The binder in these rounds covers a patch of short strands and the loops between them on a bacterial PRC-barrel domain-containing protein. The patch mixes hydrophobic side chains, charged residues and exposed backbone. All structures and binding outcomes here are computed, and none has been checked by experiment.

The target sequence: MYLSLKTLKNLPVVTKNGQFLGKIREIEMEAETQNISRYFVASNQMVKRLTSKELIIAAVQVLSIDNEKMVVEDNLVKEEEMIKQAAAI

The starting binder, a 118-residue nanobody: QVQLQESGGGLVQAGGSLRLSCAASAAISSIFYVGWYRQAPGKERAAAAAALSNSTEFAADSVKGRFTISRDNAKNTVYLQMNSLKPEDTAVYYCAATLPSDMDQMYWGQGTQVTVSS

Structure prediction before any mutation:
Amino acid sequence: MYLSLKTLKNLPVVTKNGQFLGKIREIEMEAETQNISRYFVASNQMVKRLTSKELIIAAVQVLSIDNEKMVVEDNLVKEEEMIKQAAAI
Amino acid sequence: QVQLQESGGGLVQAGGSLRLSCAASAAISSIFYVGWYRQAPGKERAAAAAALSNSTEFAADSVKGRFTISRDNAKNTVYLQMNSLKPEDTAVYYCAATLPSDMDQMYWGQGTQVTVSS
């Protein structure tokens, strides 16, 4: 299966348990291998007070992807939030 | 912009069944994602079952085979059929939805209590 960038941008992201995380905004590709390394997801989490919230999903955390959705592991939101906040300095 | 109202909660014996309803103020045929979340006392709210508009369904491992999500477009209502209920299913159940044009915003109902006695 091949997925175009047009398809990937705005693709909904859901955890295995069915939690809606948001949609893919951007991807990061490692230039040497041309593999996708990370996905940048616009978060719609219940944490409404954080204005620039972005979820970073490593490719290894993705369970499946097709032309309608990306399914990821559970529990990754809290870890990615902490890592992003620490890196913003 | 979308109002959601849950109903159908209550007290039920273990092994019993309940059907929760989520009435939407907008046509559910225009809703992209609908999910049922639950929050037990002292725990964080967690997804239990969900569906996308293309009929893709999700369920937490703890409820697979027991919970079924469905919809009735004519009534603008989403259902959660809960069978073989266990005491650990005791929680406040919330309906949540997103629109295709604004997947950055999740709309929530106020919740309905489900209590499963042993």

Numbering runs sequentially along each chain and follows no antibody scheme. Each round mutates the parent, meaning the best design so far, and is compared with it. Mutations are always in the binder, mostly in its three binding loops, CDR1 to CDR3.

Is a variant with Phe32Tyr, Tyr33Phe, Phe58Tyr and Asp104Ser predicted to bind worse? In CDR1, Phe32 touches target Pro12 and Phe20, while Tyr33 touches Phe20 and hydrogen-bonds to Gly18's backbone. CDR2's Phe58 covers target Val14, Gly18 and Val71; CDR3's Asp104 grazes target Lys23 and Asn44.

Yes, far worse, with no reliable placement on the target. Losing Tyr33's hydroxyl may cost a hydrogen bond, and adding one at 58 may disturb a hydrophobic contact.

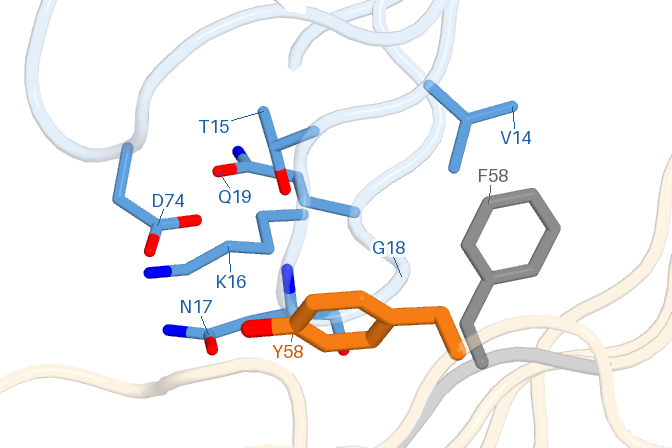
Phe58Tyr overlaid on the parent's pose near target Val14 and Gly18, with the old side chain gray, the new one orange and target residues blue. Dashes in these pictures mark polar contacts in a single prediction; some don't hold up in repeat predictions, and the text doesn't count them.

What's the likely effect of Phe32Val, Tyr33Leu, Asn54Tyr and Phe58Asp? Three of these remove aromatic rings from the interface, and CDR2's Asn54 hydrogen-bonds to target Glu68.

Likely a large loss in binding, and the model cannot settle on a pose. A charge facing the target's two valines is a plausible culprit among several.

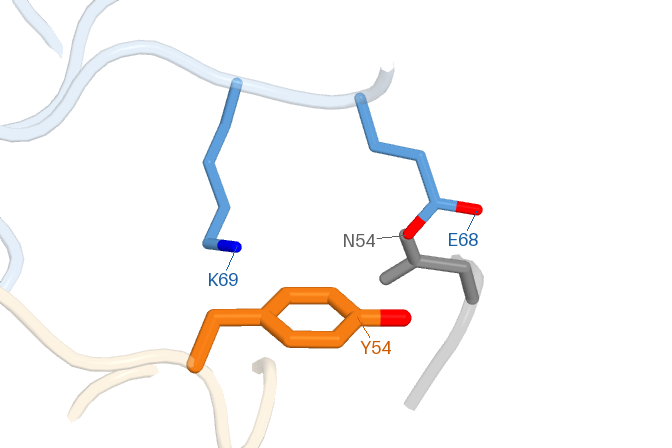
Asn54Tyr overlaid on the parent's pose, beside target Glu68 and Lys69.

Would you regret ordering Ala50Tyr with Gln105Asn? CDR2's Ala50 lies against target Gly18, and CDR3's Gln105 only brushes target Asn44.

Probably: predicted binding is much worse, and the pose is uncertain. Alanine lets the binder approach that glycine closely, so a tyrosine ring may not fit.

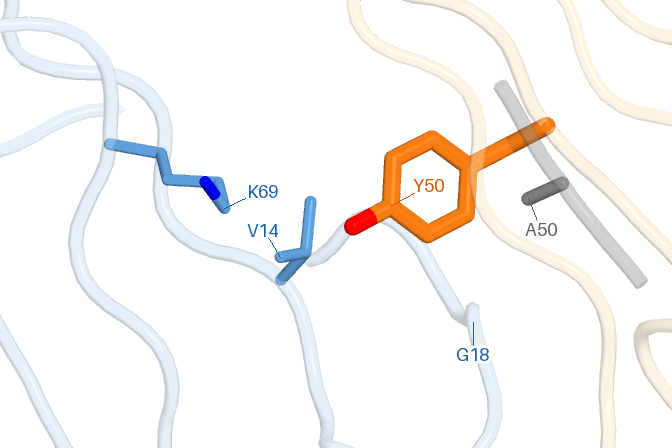
Ala50Tyr with target Val14, Gly18 and Lys69.

Is predicted binding preserved, improved or reduced following Thr56Tyr and Thr98Ser? CDR2's Thr56 rests against target Lys69, and CDR3's Thr98 against target Phe20.

Greatly reduced, without a dependable pose. Tyrosine may crowd the lysine, or serine may miss the methyl group that threonine offers Phe20.

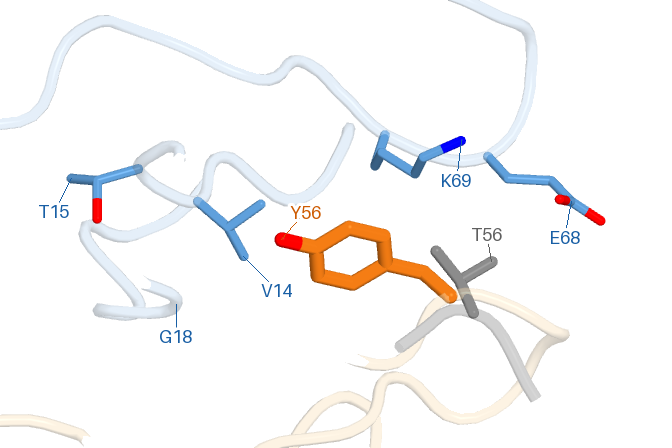
Thr56Tyr near target Glu68 and Lys69.

Is a variant with Tyr33Met, Asn54Arg, Asp104Trp and Met106Gln expected to bind worse? Tyr33 and CDR3's Met106 both touch target Phe20, Asn54 bonds to target Glu68, and Asp104 is at the fringe.

Yes, much worse, with no clear binding arrangement. Arginine could in principle pair with Glu68, but any benefit may be swamped by altering two Phe20 contacts and adding a bulky tryptophan.

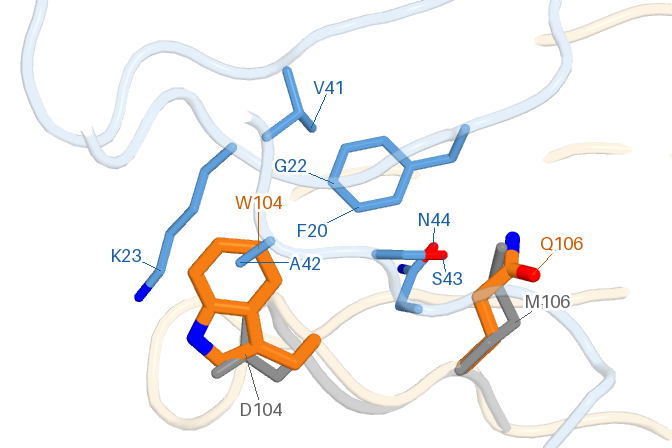
Asp104Trp and Met106Gln overlaid on the parent's pose, near target Phe20, Lys23 and Asn44.

What's the likely effect of Phe32His and Thr98Val? Both old residues touch target Phe20, and Phe32 also reaches Pro12.

Likely a gain in binding, and this becomes the parent. His32 keeps only the Pro12 contact, while Val98 stays against Phe20. Valine swaps threonine's hydroxyl for a methyl, which probably suits an aromatic neighbour, though the two mutations cannot be judged separately.

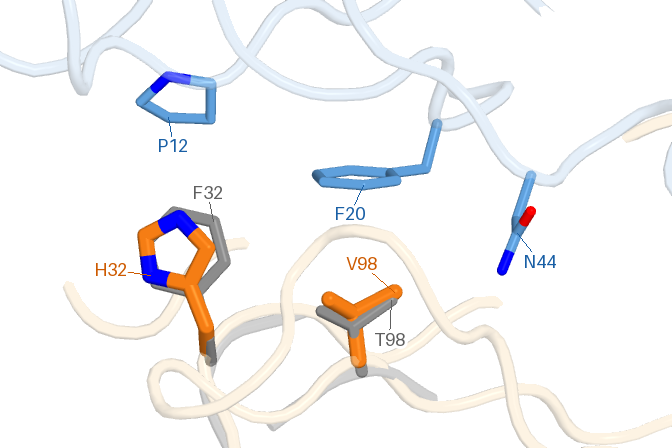
Phe32His and Thr98Val with target Pro12, Phe20 and Asn44.

Would you regret ordering His32Val, Tyr33Pro, Leu52Val and Phe58Gln? His32 touches target Pro12, Tyr33 engages Gly18 and Phe20, CDR2's Leu52 leans on Lys69, and Phe58 spans Val14, Gly18 and Val71.

Probably: computed binding falls sharply and no convincing pose emerges. Proline cannot supply Tyr33's hydrogen bond, and the other replacements likely thin the hydrophobic contact.

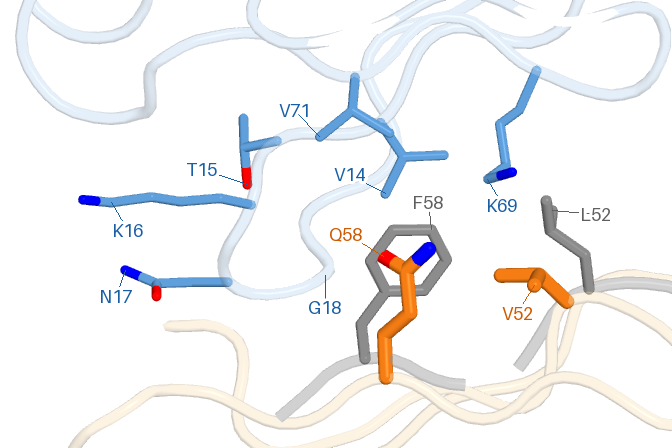
Phe58Gln and Leu52Val overlaid on the parent's pose, near target Val14, Lys69 and Val71.

Is predicted binding preserved, improved or reduced following His32Phe, Pro100Lys, Gln105Gly and Met106Gly? His32 touches target Pro12 and Met106 touches target Phe20. Pro100 and Gln105, also in CDR3, have no lasting contacts.

Improved, so all four carry forward. Phe32 regains Phe20, while Lys100 makes no steady contact. Gly105 and Gly106 form backbone hydrogen bonds with target Asn44 and Gln45, respectively. Binder Asp104 gains a salt bridge to target Lys23, and Tyr33 a bond to Phe20's backbone, although Met103 leaves Lys23. The glycines may let CDR3 settle against the target's loop, but their share of the gain is not isolated.

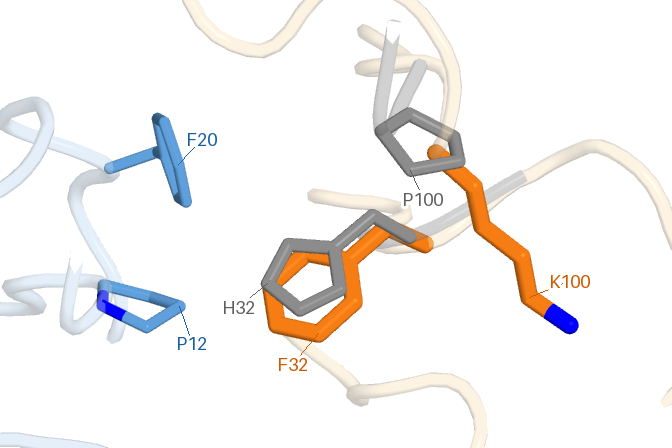
His32Phe and Pro100Lys, with target Pro12 and Phe20.

Is a variant with Tyr33Asn, Phe58Tyr, Asp104Gln and Gly105Asp predicted to bind worse? Tyr33 bonds to the target backbone at Gly18 and Phe20, and Phe58 covers the two valines. Asp104 pairs with target Lys23, and both it and Gly105 bond to Asn44.

Yes, far worse, and its placement is unreliable. Asparagine is probably too short to replace tyrosine, and neutral glutamine cannot form the salt bridge.

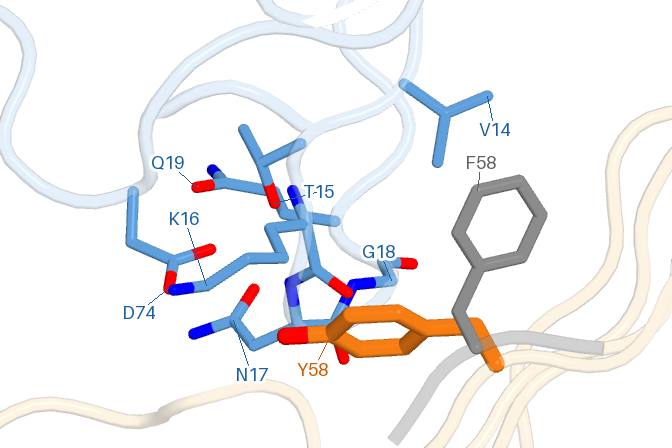
Phe58Tyr overlaid on the parent's pose, near target Val14, Gly18 and Asp74.

What's the likely effect of Tyr33Leu, Phe58Trp, Ala59Gly and Gly105Leu? Tyr33 holds target Gly18 and Phe20, Phe58 covers Val14 and Val71, CDR2's Ala59 skims Lys16 and Asn17, and Gly105 bonds to Asn44.

Likely a large loss, again without a trustworthy pose. Leucine at 33 has no hydrogen-bonding side chain, and extra bulk at 58 or 105 may obstruct a close fit.

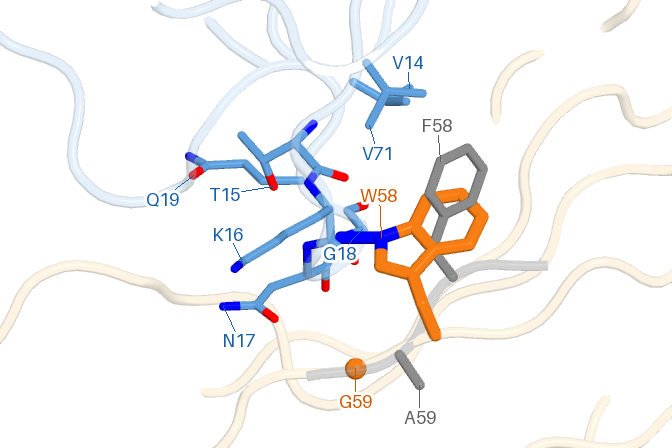
Phe58Trp and Ala59Gly near target Val14, Lys16, Asn17 and Val71.

Would you regret ordering Ala96Met with Gly106Ala? In CDR3, Ala96 lightly touches target Met46, and Gly106's backbone bonds to target Gln45.

Probably, since predicted binding gets worse. Met96 merely grazes Phe20, and Ala106 loses the Gln45 bond. Backbone bonds from binder residues 103 and 105 to Asn44, and from 104 to Gln45, also disappear. Even a methyl at 106 may unseat this stretch, although Met96 could be responsible too.

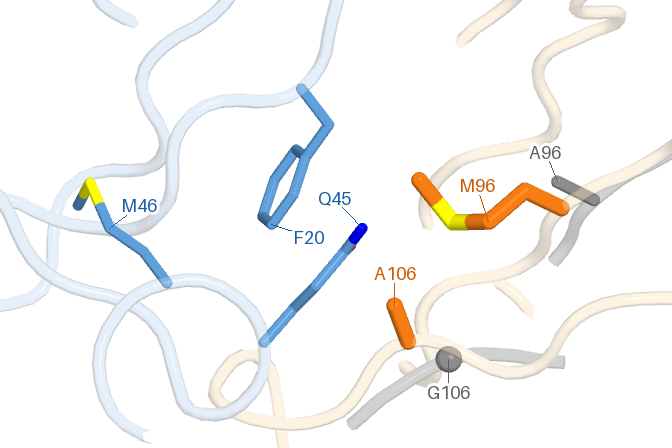
Gly106Ala and Ala96Met with target Phe20, Gln45 and Met46.

Is predicted binding preserved, improved or reduced following Asn54Gly, Ser55Gly, Phe58Leu and Met103Leu? Asn54 bonds to target Glu68, while neighbouring Ser55 has no steady partner. Phe58 covers target Val14, Gly18 and Val71, and Met103 touches Pro12 and Phe20 and bonds to Asn44.

Improved, making this the new parent. Gly54 bonds to Glu68 through its backbone, Gly55 brushes it, and binder Phe32, Leu52 and Thr56 all gain contacts with it. Leu58 keeps phenylalanine's partners, and Leu103 adds Lys23 to methionine's. A more pliable CDR2 and well-fitting leucines could both contribute.

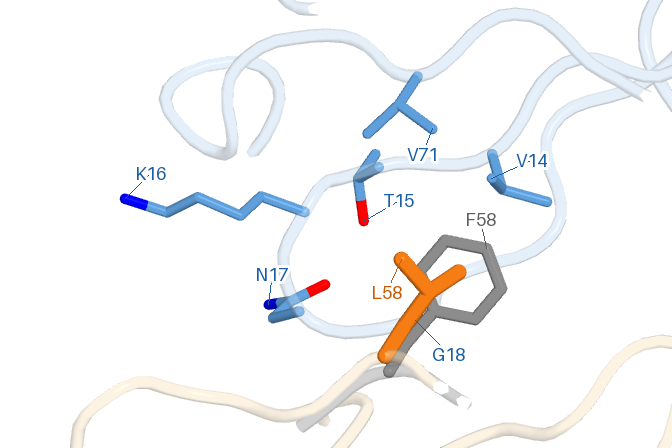
Phe58Leu near target Val14, Gly18 and Val71.

Is a variant with Leu52Phe and Leu58Trp expected to bind worse? Leu52 lies against target Glu68 and Lys69, and Leu58 against Val14, Gly18 and Val71.

Yes, far worse. Phe52 trades Glu68 for Val14. Trp58 abandons both valines for Lys16, Asn17 and Gly18, bonding to Lys16's backbone. The binder's framework residue Ala47 loses Asn17 and Gly18, and Phe32 loses Glu68. Despite new contacts with target Met46 and Lys23, the larger rings seem to push the binder out of position.

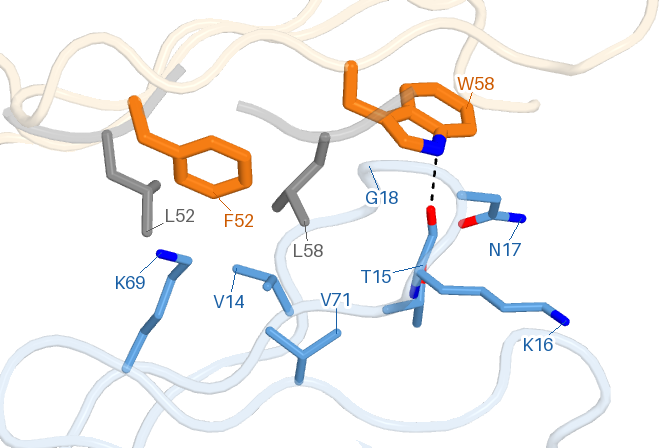
Leu58Trp and Leu52Phe with target Val14, Lys16, Lys69 and Val71.

What's the likely effect of Tyr33His, Gly54Asp, Ala59Trp and Gly106Ser? Tyr33, Gly54 and Gly106 hydrogen-bond to target Gly18, Glu68 and Gln45, respectively, while Ala59 skims Lys16 and Asn17.

Likely a large loss. All three bonds vanish: His33 keeps only Phe20, Ser106 touches Met46, and Asp54 forms a salt bridge with Lys69 but sits near the like charge of target Asp66. Trp59 remains peripheral. The new salt bridge apparently cannot offset the lost bonds and possible repulsion.

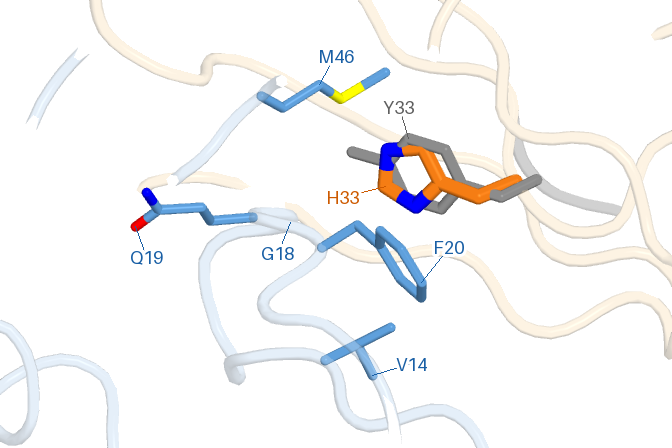
Tyr33His with target Gly18, Phe20 and Met46.

Would you regret ordering Leu58Phe with Val98Thr? Both restore starting residues; Leu58 covers target Val14, Gly18 and Val71, and Val98 touches target Phe20.

Probably: predicted binding is worse. Phe58 keeps the same partners and Thr98 adds Met46, but binder Leu103 loses Lys23 and Gly106 loses its Gln45 bond. The contacts at the mutated sites do not explain the decline, which suggests that at least one of Leu58 and Val98 helps the overall fit.

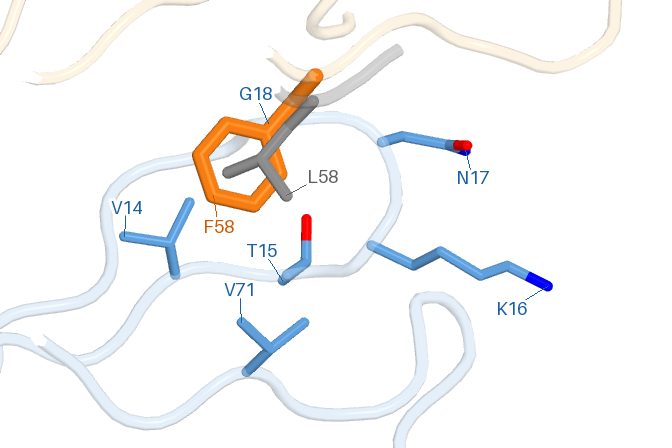
Leu58Phe near target Val14, Gly18 and Val71.

Is predicted binding preserved, improved or reduced following Ala50Tyr, Ser53Thr, Gly55Ile and Asp104Asn? Ala50 sits against target Gly18, and CDR2's Ser53 and Gly55 brush Glu68. Asp104 pairs with target Lys23 and makes backbone bonds to Asn44 and Gln45.

Greatly reduced, with the pose left in doubt. Tyrosine at 50 is again a suspect, though asparagine also removes the charge facing Lys23 and isoleucine may stiffen CDR2.

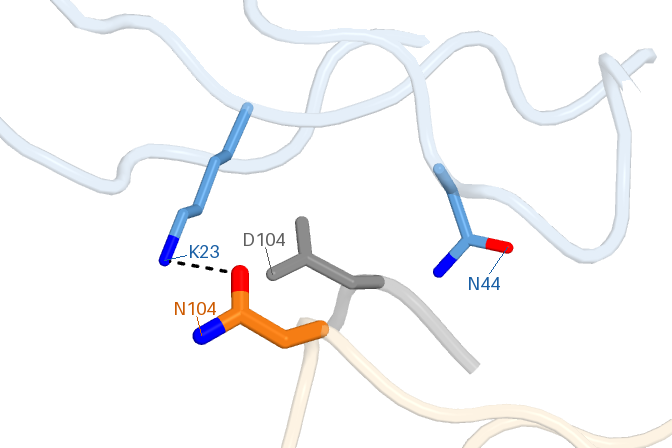
Asp104Asn with target Lys23 and Asn44.

The best design comes from the twelfth round. It carries Asn54Gly, Ser55Gly, Phe58Leu, Thr98Val, Pro100Lys, Met103Leu, Gln105Gly and Met106Gly, has a confidently modelled interface, and is predicted to bind far better than the start.

Its sequence: QVQLQESGGGLVQAGGSLRLSCAASAAISSIFYVGWYRQAPGKERAAAAAALSGGTELAADSVKGRFTISRDNAKNTVYLQMNSLKPEDTAVYYCAAVLKSDLDGGYWGQGTQVTVSS

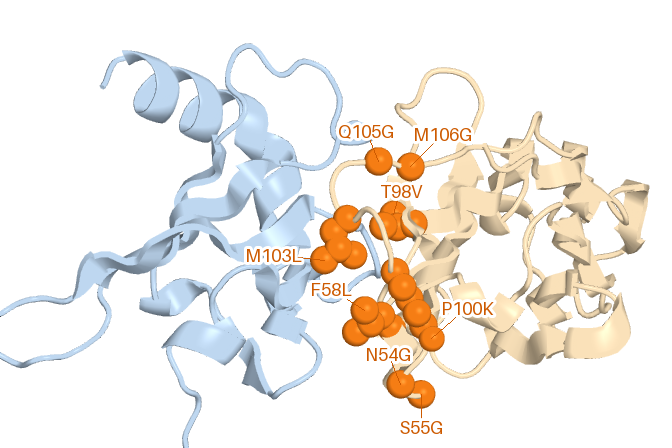
The final complex, with the target pale blue, the binder pale orange and side chains that differ from the start as orange spheres.

What does this target want? Since mutations always came in groups, preferences at single positions are inferences. The predictions favor hydrophobic cover for target Phe20 from binder Phe32, Tyr33, Val98 and Leu103, and a medium-sized hydrophobic residue such as Leu58 over target Val14 and Val71. Tyr33 also bonds to Gly18's backbone, and every variant replacing it fares far worse. Framework residues take part too: Tyr37 bonds to Phe20's backbone, Asp61 pairs with Lys16, and Trp108 touches Met46.

Elsewhere the predictions favor small residues and close backbone contact: alanines at binder 47 and 50 against target Gly18, glycines at 54 and 55 beside Glu68, and glycines at 105 and 106 along Asn44 and Gln45. They favor a negative charge at 104 for target Lys23, with Leu52 and Thr56 meeting Glu68 and Lys69. They argue against large rings at 50, 52 or 56, tryptophan or polar groups at 58, and side chains in place of those glycines.